# Reading an antibody interface on a hemerythrin-like protein

A tyrosine sits on a helix near the C-terminus of our target, a hemerythrin-like domain-containing protein from Sulfuricurvum. Loops from both chains of our binder, an antibody Fv, gather around it.

The target: MATGLEWSEEYRLGISGIDAQHEHLFEIVGRIAALDALTSTKEELKAILGELNSYMSEHFRDEEIYMRRIGFPAYEYHRNLHHEIIEFVNQSITTSPTLAMIRTKLKFIIKKALIDHIVTEDMKYKLYAETLKDYVDECTVELD

The starting design: VH: EVQLVESGGGLVQPGGSLRLSCAASGFTISDYDMTWVRQAPGKGLEWVSVITTSGSTYYADSVKGRFTISRHNSKNTLFLQMNSLRAEDTAVYYCARGESLAIMDVWGQGTTVTVSS VL: DIQMTQSPSSLSASVGDRVTITCRASQSIKKFLNWYQQKPGKAPKLLIFAAQILGTGAPSRFSGSGSGTDFTLTISSLQPEDFATYYCQQFRYRYRPTFGQGTKLEIK

The predicted pose of the binder on its target:
């Protein structure tokens, strides 16, 4: 089922641990998209959504550690976006009592929680990390 | 909510002293490079001083030897002790937060220092 | 110290205009340049950092470009709230950052 929500090399940041986690998130999404509306149960969907939520939380924690490590200036704002994404996913699960309703929301969830976040927000800390490659703290030497 | 609030500005005579305070909330100041930047009336921004996460201090040449930056970690407060004040020190003084670089992502609203007879 | 020279010193423009402000460094600062917006009576606000990265809460109509000594801030379609003074600031080294003299953007 081609939903336009698959992993794309355009989403690659060049940070291998984070990229692997992003790819795995898309794999979990693919399993949700592969559920059959006629034969799959609500319990099966809820189990996969629970897996998505748990892995996303772990992934966001790892991103936040990375951002702190590089001294990313907008760290608190980015962490707040992660919190909002987790809350949105949780609300979508709890307010959608049927498989059909959750599947209808799936495109929006993936676009917001993965694609838009990676392309606009995660890309910022990637660009910052690239800029830092040439940064040196030479001020103490030059203050002579 | 991340916030910086300066205080301690006022009118002082040349040669006098004044201590500025900057109270931080929503973050721990010892985790960041903390900076003073000033702006003379009708003029641009001028960096004054920084205290780094390690506690090292650095000053602009125009204030070196007269100003002392410090912090009190348990009060989460940054200070600028200004001695031997001159008319050219008249400015709005801002405190600002930078991640261990001079990228100042949070600023206070400033406190005004006027040095005049 | 690294001198930062902004051009123009002041600029008049209308809502909807595309606006370009430049900043030149006296020596290479690679991409270690920030842009700040300051409205009268207010503190500066970080708008762009590391030459091109949009700061928290800055509108997408703002963009930055450049490397080395020549840098540009662009506003793609000027809004009423964009009338302010804009400062560039180098951070090539951790200490002794320097600011440009500012560019005042006024309503035409």
């Amino acid at each position: 089922m081609a939903t336009g929500l698959e992993w794309s090399e355009e989403y690659r940041l060049g940070i291998s641990g984070i990229d692997a986690q992003h790819e795995h998130l898309f794999e979990i999404v693919g399993r949700i998209a592969a559920l059959d509306a006629l034969t799959s149960t609500k319990e099966e969907l809820k189990a996969i959504l629970g897996e998505l939520n748990s892995y996303m939380s772990e992934h966001f924690r790892d991103e936040e550690i990375y951002m702190r490590r590089i001294g990313f200036p907008a760290y608190e704002y980015h962490r707040n976006l992660h919190h909002e994404i987790i809350e949105f996913v949780n609300q979508s699960i709890t307010t959608s009592p049927t498989l059909a309703m959750i599947r209808t929301k799936l495109k929006f969830i993936i676009k917001k929680a993965l694609i838009d976040h990676i392309v606009t927000e995660d890309m910022k800390y990637k660009l910052y990390a690239e800029t830092l490659k040439d940064y040196v703290d030479e001020c103490t030497v030059e203050l002579d | 909510e991340v916030q910086l609030v300066e205080s301690g500005g006022g009118l002082v005579q040349p040669g006098g002293s004044l201590r500025l305070s900057c109270a931080a909330s929503g973050f721990t100041i010892s985790d960041y490079d903390m900076t003073w930047v000033r702006q003379a009336p009708g003029k641009g921004l001028e960096w004054v001083s920084v205290i780094t996460t390690s506690g090292s201090t650095y000053y602009a040449d125009s204030v070196k030897g007269r100003f002392t930056i410090s912090r009190h970690n348990s009060k989460n407060t940054l200070f600028l002790q200004m001695n031997s004040l001159r008319a050219e020190d008249t400015a709005v003084y801002y405190c600002a937060r930078g991640e261990s670089l001079a990228i100042m992502d949070v600023w206070g609203q400033g406190t005004t220092v006027t040095v005049s007879s | 110290d690294i001198q930062m020279t902004q051009s123009p010193s002041s600029l008049s423009a209308s809502v909807g205009d595309r606006v370009t402000i430049t900043c030149r460094a006296s020596q290479s600062i690679k991409k270690f340049l920030n842009w700040y917006q300051q409205k009268p009576g207010k503190a500066p606000k970080l708008l762009i950092f590391a030459a091109q990265i949009l700061g928290t809460g800055a509108p997408s109509r703002f963009s930055g470009s450049g490397s080395g000594t020549d840098f540009t801030l662009t506003i793609s379609s000027l809004q009423p709230e964009d009338f302010a003074t804009y400062y560039c600031q180098q951070f090539r080294y951790r200490y002794r950052p320097t600011f440009g003299q500012g560019t005042k953007l006024e309503i035409k």

All structures and outcomes here are computed, and none has been confirmed by experiment. Numbering runs sequentially along each chain and follows no antibody scheme. Binder residues are marked VH or VL, and unmarked ones belong to the target.

That tyrosine is Tyr135, which meets VH Leu101, VL Phe32 and VL Phe91. Nearby, Pro73 and Tyr128 lie against VH Ile103 and VL Phe49, while Glu76 pairs with VH Arg97. Each step edits the working design, meaning the best one so far.

## The VL loops and their VH neighbours

VL Tyr93 rests against Cys139. Were we to change VL tyrosine 93 to asparagine, how would the binder fare?

Likely better than the starting design, so the edit is carried forward. The asparagine still touches Cys139, VL Arg92 gains a backbone hydrogen bond to Tyr135, and VH Val2 meets Glu76. The ring seems unnecessary here, and a smaller side chain may let the loop settle more comfortably.

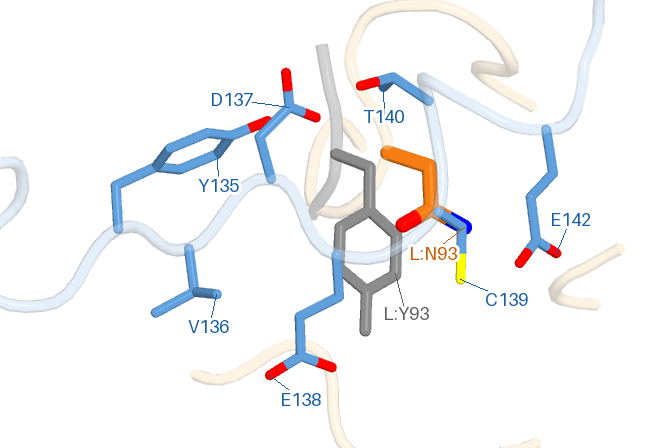
VL tyrosine 93 to asparagine near Tyr135, Glu138 and Cys139, with the old side chain gray, the new one orange and target residues blue. In every panel, a dashed line is a polar contact in that particular model; only those that persist from model to model count as bonds in the text.

In the working design, VH Glu99 forms a salt bridge with Arg68 and touches Pro73, while VL Asn93 touches Cys139. If we change VH glutamate 99 to leucine and VL asparagine 93 to arginine, is the complex more or less stable?

Far less stable, by prediction, and we keep neither edit. The leucine lies against Gly71 and Phe72, the arginine makes a backbone hydrogen bond to Tyr135, and VL Arg94 loses its salt bridge to Asp137. Three consecutive arginines may strain this VL loop, but we cannot separate the two edits.

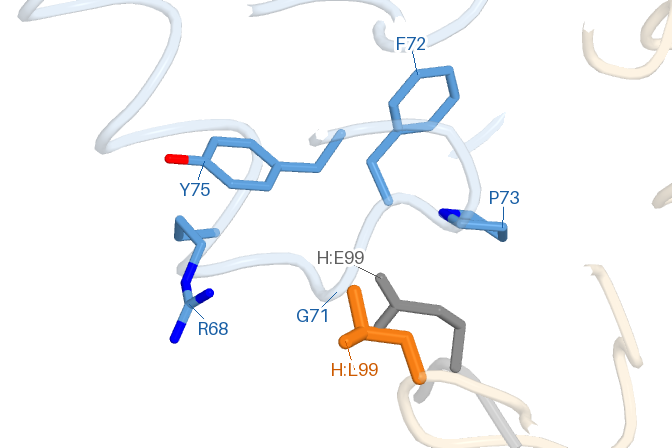
VH glutamate 99 to leucine, shown with Arg68, Gly71, Phe72 and Pro73.

VL Ile53 nestles against Lys124, Leu127 and Tyr128. How does changing VL isoleucine 53 to valine alter the interaction?

The predicted interaction is greatly diminished. Valine still reaches Lys124 and Leu127 but loses Tyr128, and VH Val2 leaves Glu76. Isoleucine has just one more carbon, which probably completes the fit against this helix.

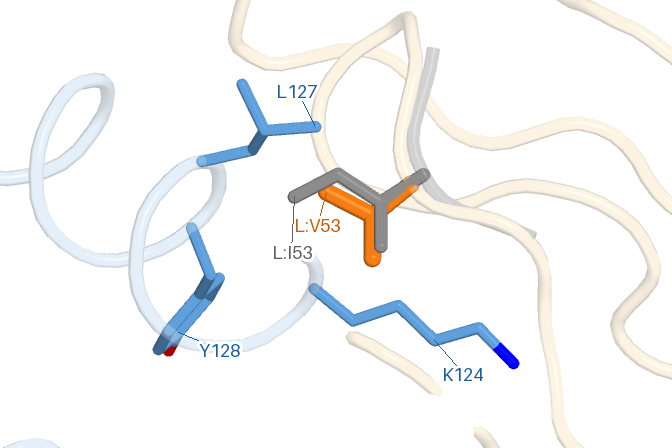
VL isoleucine 53 to valine beside Lys124, Leu127 and Tyr128.

VL Lys31 only grazes Thr131, and VL Tyr95 just brushes Asp137 and Leu143. Does changing VL lysine 31 to isoleucine along with VL tyrosine 95 to arginine make the association less stable?

Yes, it is predicted to be much less stable. The variant cannot be placed reliably on the target, and such faint original contacts do not explain why. Either residue might help to shape its loop.

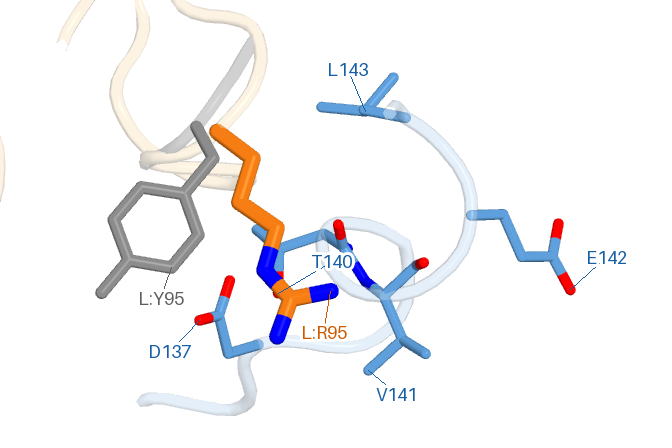
VL tyrosine 95 to arginine, with the variant laid onto the earlier design's pose near Asp137, Thr140 and Leu143.

VL Arg94 makes a backbone hydrogen bond to Tyr135 and lies against Asp137, forming a salt bridge with it. What is the verdict on VL arginine 94 to serine?

Unfavorable, with much weaker binding predicted. No trustworthy arrangement of the complex emerges. Serine has neither arginine's reach nor its charge, and either could matter here.

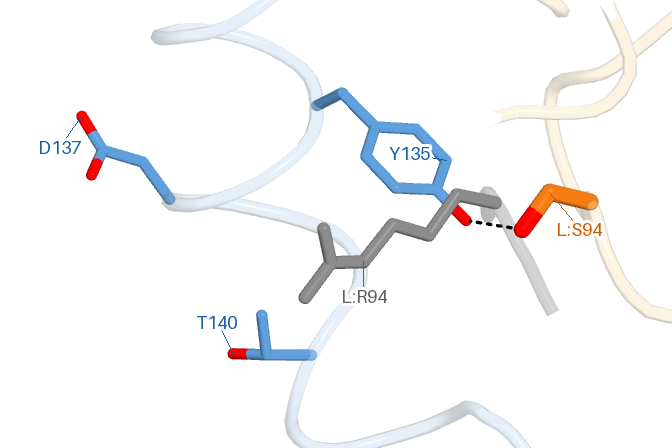
VL arginine 94 to serine, shown with Tyr135, Asp137 and Thr140.

VH Tyr32 hydrogen-bonds to Glu76, while VL Arg94 still holds Tyr135 and Asp137. How would the binder fare with VH tyrosine 32 to leucine and VL arginine 94 to tryptophan?

Likely far worse than the working design, and its position on the target is uncertain. Leucine lacks the hydroxyl, and tryptophan offers bulk without charge. The serine result casts suspicion on the VL edit, though both may contribute.

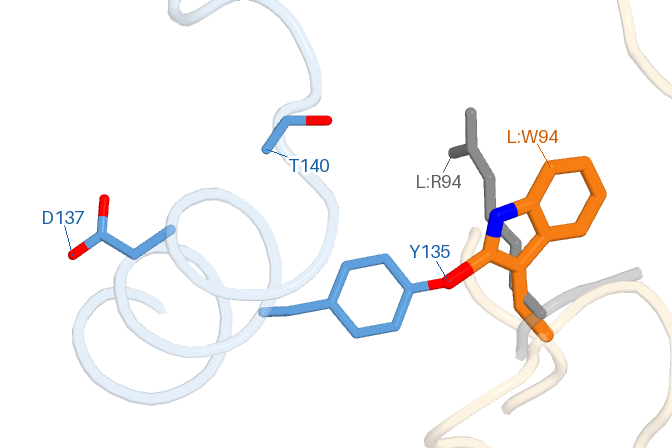
VL arginine 94 to tryptophan, shown with Tyr135, Asp137 and Thr140.

Recall that VH Glu99 meets Arg68 and Pro73, and that VL Ile53 covers Lys124, Leu127 and Tyr128. If we combine VH glutamate 99 to leucine with VL isoleucine 53 to valine, does the complex gain or lose stability?

It is predicted to lose a great deal, and the structure is too uncertain for us to read contacts. The valine is costly on its own and could account for this, so the leucine's share remains unknown.

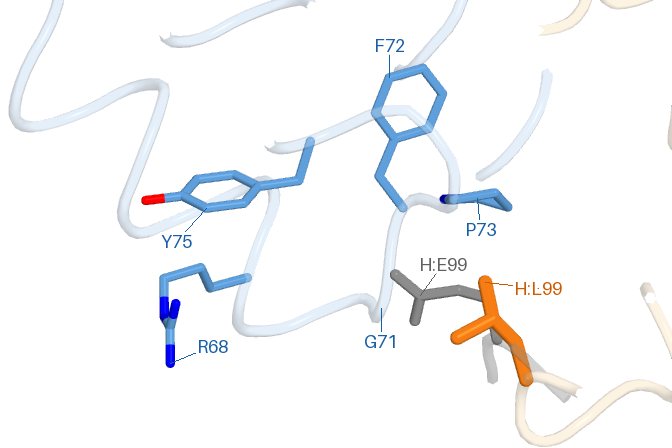
VH glutamate 99 to leucine near Arg68, Pro73 and Tyr75.

## Around the target's Pro73 and Glu76

Our working design still carries only the asparagine edit. Its VH Ile103 fits against Pro73 and Tyr128. What does VH isoleucine 103 to leucine do to the interaction?

The modelled interaction is diminished. Leucine hardly reaches Pro73, and the binder shifts. VH Ser100 and VH Leu101 pick up Tyr128, but VH Val2, VH Tyr32 and VH Arg97 all let go of Glu76. Since the two side chains are isomers, the position of the branch probably makes the difference.

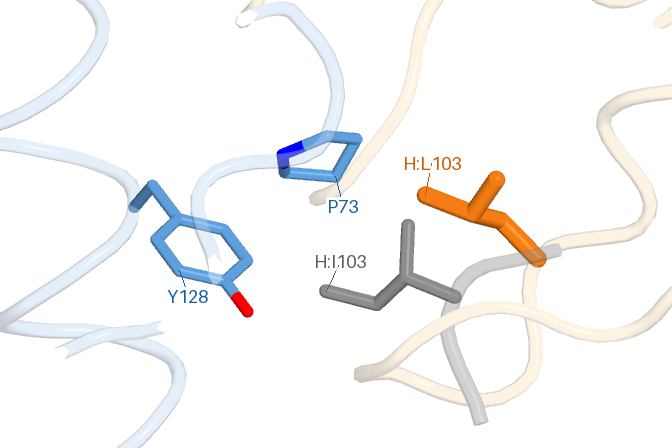
VH isoleucine 103 to leucine beside Pro73 and Tyr128.

VH Arg97 forms a salt bridge with Glu76. Does VH arginine 97 to asparagine destabilize the association?

Yes, the computed association is less stable. The short, neutral asparagine finds no lasting partner on the target. VH Asp105 no longer sits near the like-charged Glu76, but that relief apparently fails to repay the lost bridge.

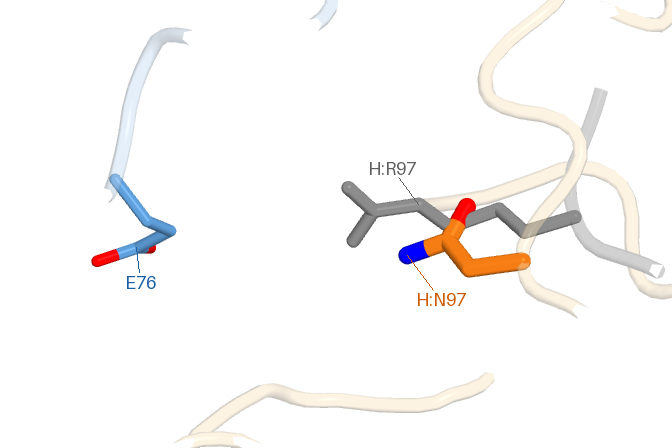
VH arginine 97 to asparagine, shown with Glu76.

VH Tyr32 offers its hydrogen bond to Glu76, and VL Phe32 lies across Thr131, Asp134 and Tyr135. What is the verdict on VH tyrosine 32 to arginine together with VL phenylalanine 32 to lysine?

Unfavorable, with far weaker binding expected. The arginine ends up near the similarly charged Arg68, the lysine keeps only Tyr135, and VL Ala50 loses Thr131. Charge repulsion and the loss of a broad aromatic face are both plausible causes, and this step isolates neither.

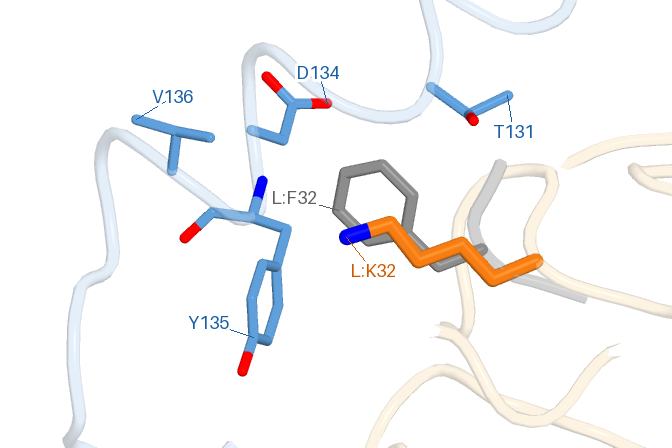
VL phenylalanine 32 to lysine beside Thr131, Asp134 and Tyr135.

## The middle of VH CDR3

Consider VH Glu99 again, bridging to Arg68 and touching Pro73. Were we to change VH glutamate 99 to lysine, how would the binder compare?

Likely on par with the working design, which we leave as it is. The lysine touches Gly71 instead. If reversing the charge changes so little, the bridge to Arg68 is probably dispensable, and its loss alone is a poor explanation for the earlier leucine variants.

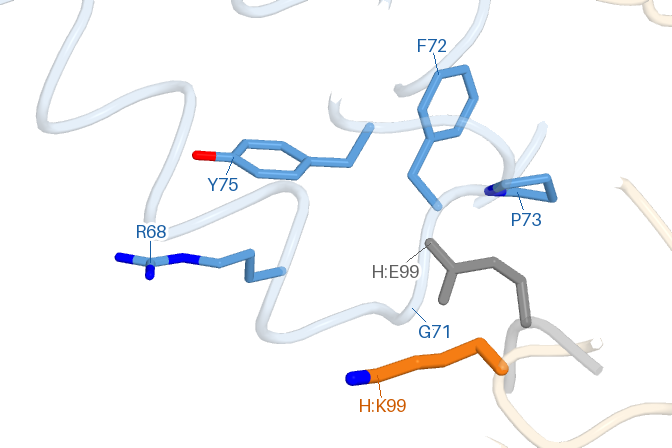
VH glutamate 99 to lysine near Arg68, Gly71 and Pro73.

VH Leu101 is tucked against Leu132 and Tyr135. With VH leucine 101 to phenylalanine, is the complex more or less stable?

Much less stable in the prediction. The ring makes no consistent contact, the binder moves, and VL Arg92 loses its backbone hydrogen bond to Tyr135. VL Lys30 gains a salt bridge to Glu138, seemingly to little avail. Phenylalanine may be too large or rigid for the space that leucine fills.

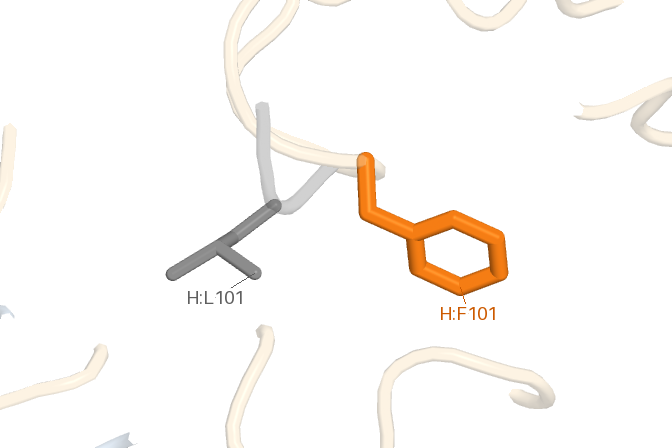
VH leucine 101 to phenylalanine, with the earlier binder laid onto the variant's pose.

VH Glu99 contacts Arg68 and Pro73, whereas VH Ser100 has no regular partner on the target. How do VH glutamate 99 to threonine and VH serine 100 to lysine together alter the interaction?

The predicted interaction is enhanced, and both edits join the working design. Threonine keeps Pro73, and lysine forms a salt bridge with Asp144. The binder shifts, bringing VH Leu101 onto Tyr128 and letting VH Asp105 trade its closeness to Glu76 for a hydrogen bond to the backbone of Ala74.

These gains apparently outweigh losing the hydrogen bond from VH Tyr32 to Glu76 and the bridge from VL Arg94 to Asp137. A more positive loop plausibly suits the target's acidic tail, but the credit belongs to the pair of edits.

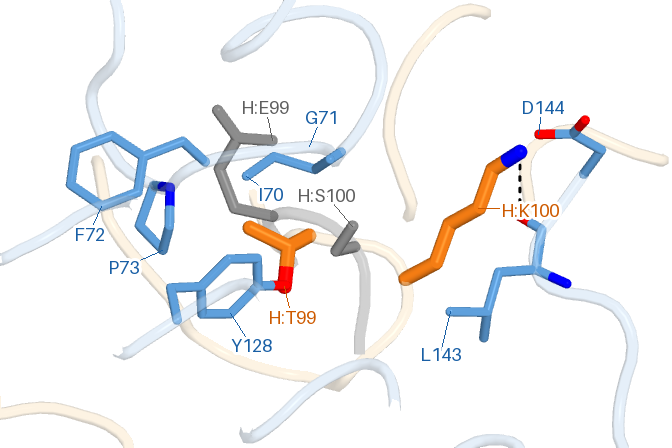
VH glutamate 99 to threonine and VH serine 100 to lysine, shown with Pro73, Tyr128, Leu143 and Asp144.

## VL CDR2 opposite the target's Thr131

VL Ala50 sits against Thr131. Does VL alanine 50 to arginine make the association less stable?

Yes, far less stable by prediction, so alanine stays. The arginine does hydrogen-bond to Thr131 and form a salt bridge with Asp134. However, VH Leu101 exchanges Tyr128 for Thr131, and VH Asp105 leaves Ala74 to sit near Glu76 again. Making room for a long side chain seems to cost more across the interface than its new bonds return.

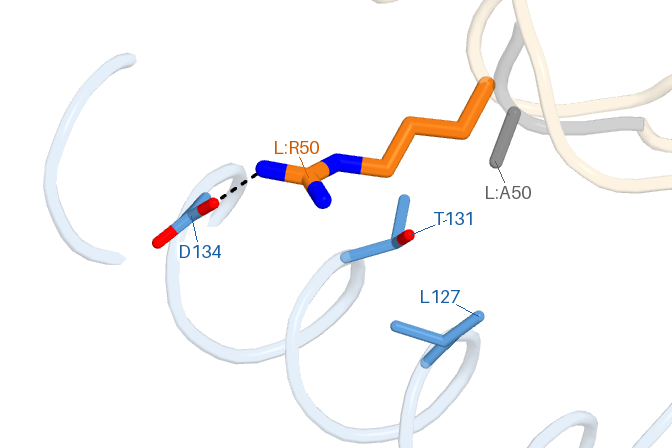
VL alanine 50 to arginine beside Leu127, Thr131 and Asp134.

## The interface as a whole

The best design carries VL tyrosine 93 to asparagine, VH glutamate 99 to threonine and VH serine 100 to lysine. It is predicted to bind far better than the start, with moderate confidence in the modelled interface.

Its sequence: VH: EVQLVESGGGLVQPGGSLRLSCAASGFTISDYDMTWVRQAPGKGLEWVSVITTSGSTYYADSVKGRFTISRHNSKNTLFLQMNSLRAEDTAVYYCARGTKLAIMDVWGQGTTVTVSS VL: DIQMTQSPSSLSASVGDRVTITCRASQSIKKFLNWYQQKPGKAPKLLIFAAQILGTGAPSRFSGSGSGTDFTLTISSLQPEDFATYYCQQFRNRYRPTFGQGTKLEIK

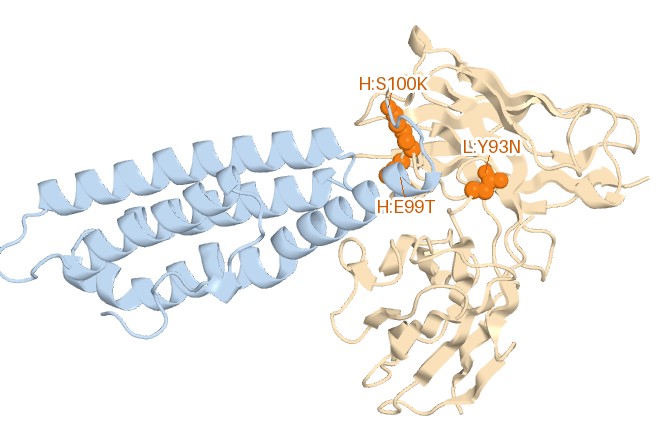
The whole final complex, with the target pale blue, the binder pale orange and side chains that differ from the start as orange spheres.

So what does this target want? The predictions favor closely fitted hydrophobic side chains over Pro73, Tyr128 and Tyr135: leucine at VH 101 and isoleucine at both VH 103 and VL 53. The rings of VL Phe32, VL Phe49 and VL Phe91 complete that surface, although no step tests them individually.

Around this core, they favor arginine at VH 97 facing Glu76, and threonine with lysine at VH 99 and 100, reaching Pro73 and Asp144. In VL they favor a small residue at 50, asparagine over tyrosine at 93, and arginine at 94, even though its salt bridge appears expendable.

They argue against removing either arginine, crowding VL 50 for the sake of new bonds, and assuming that one hydrophobic side chain can stand in for another in the core.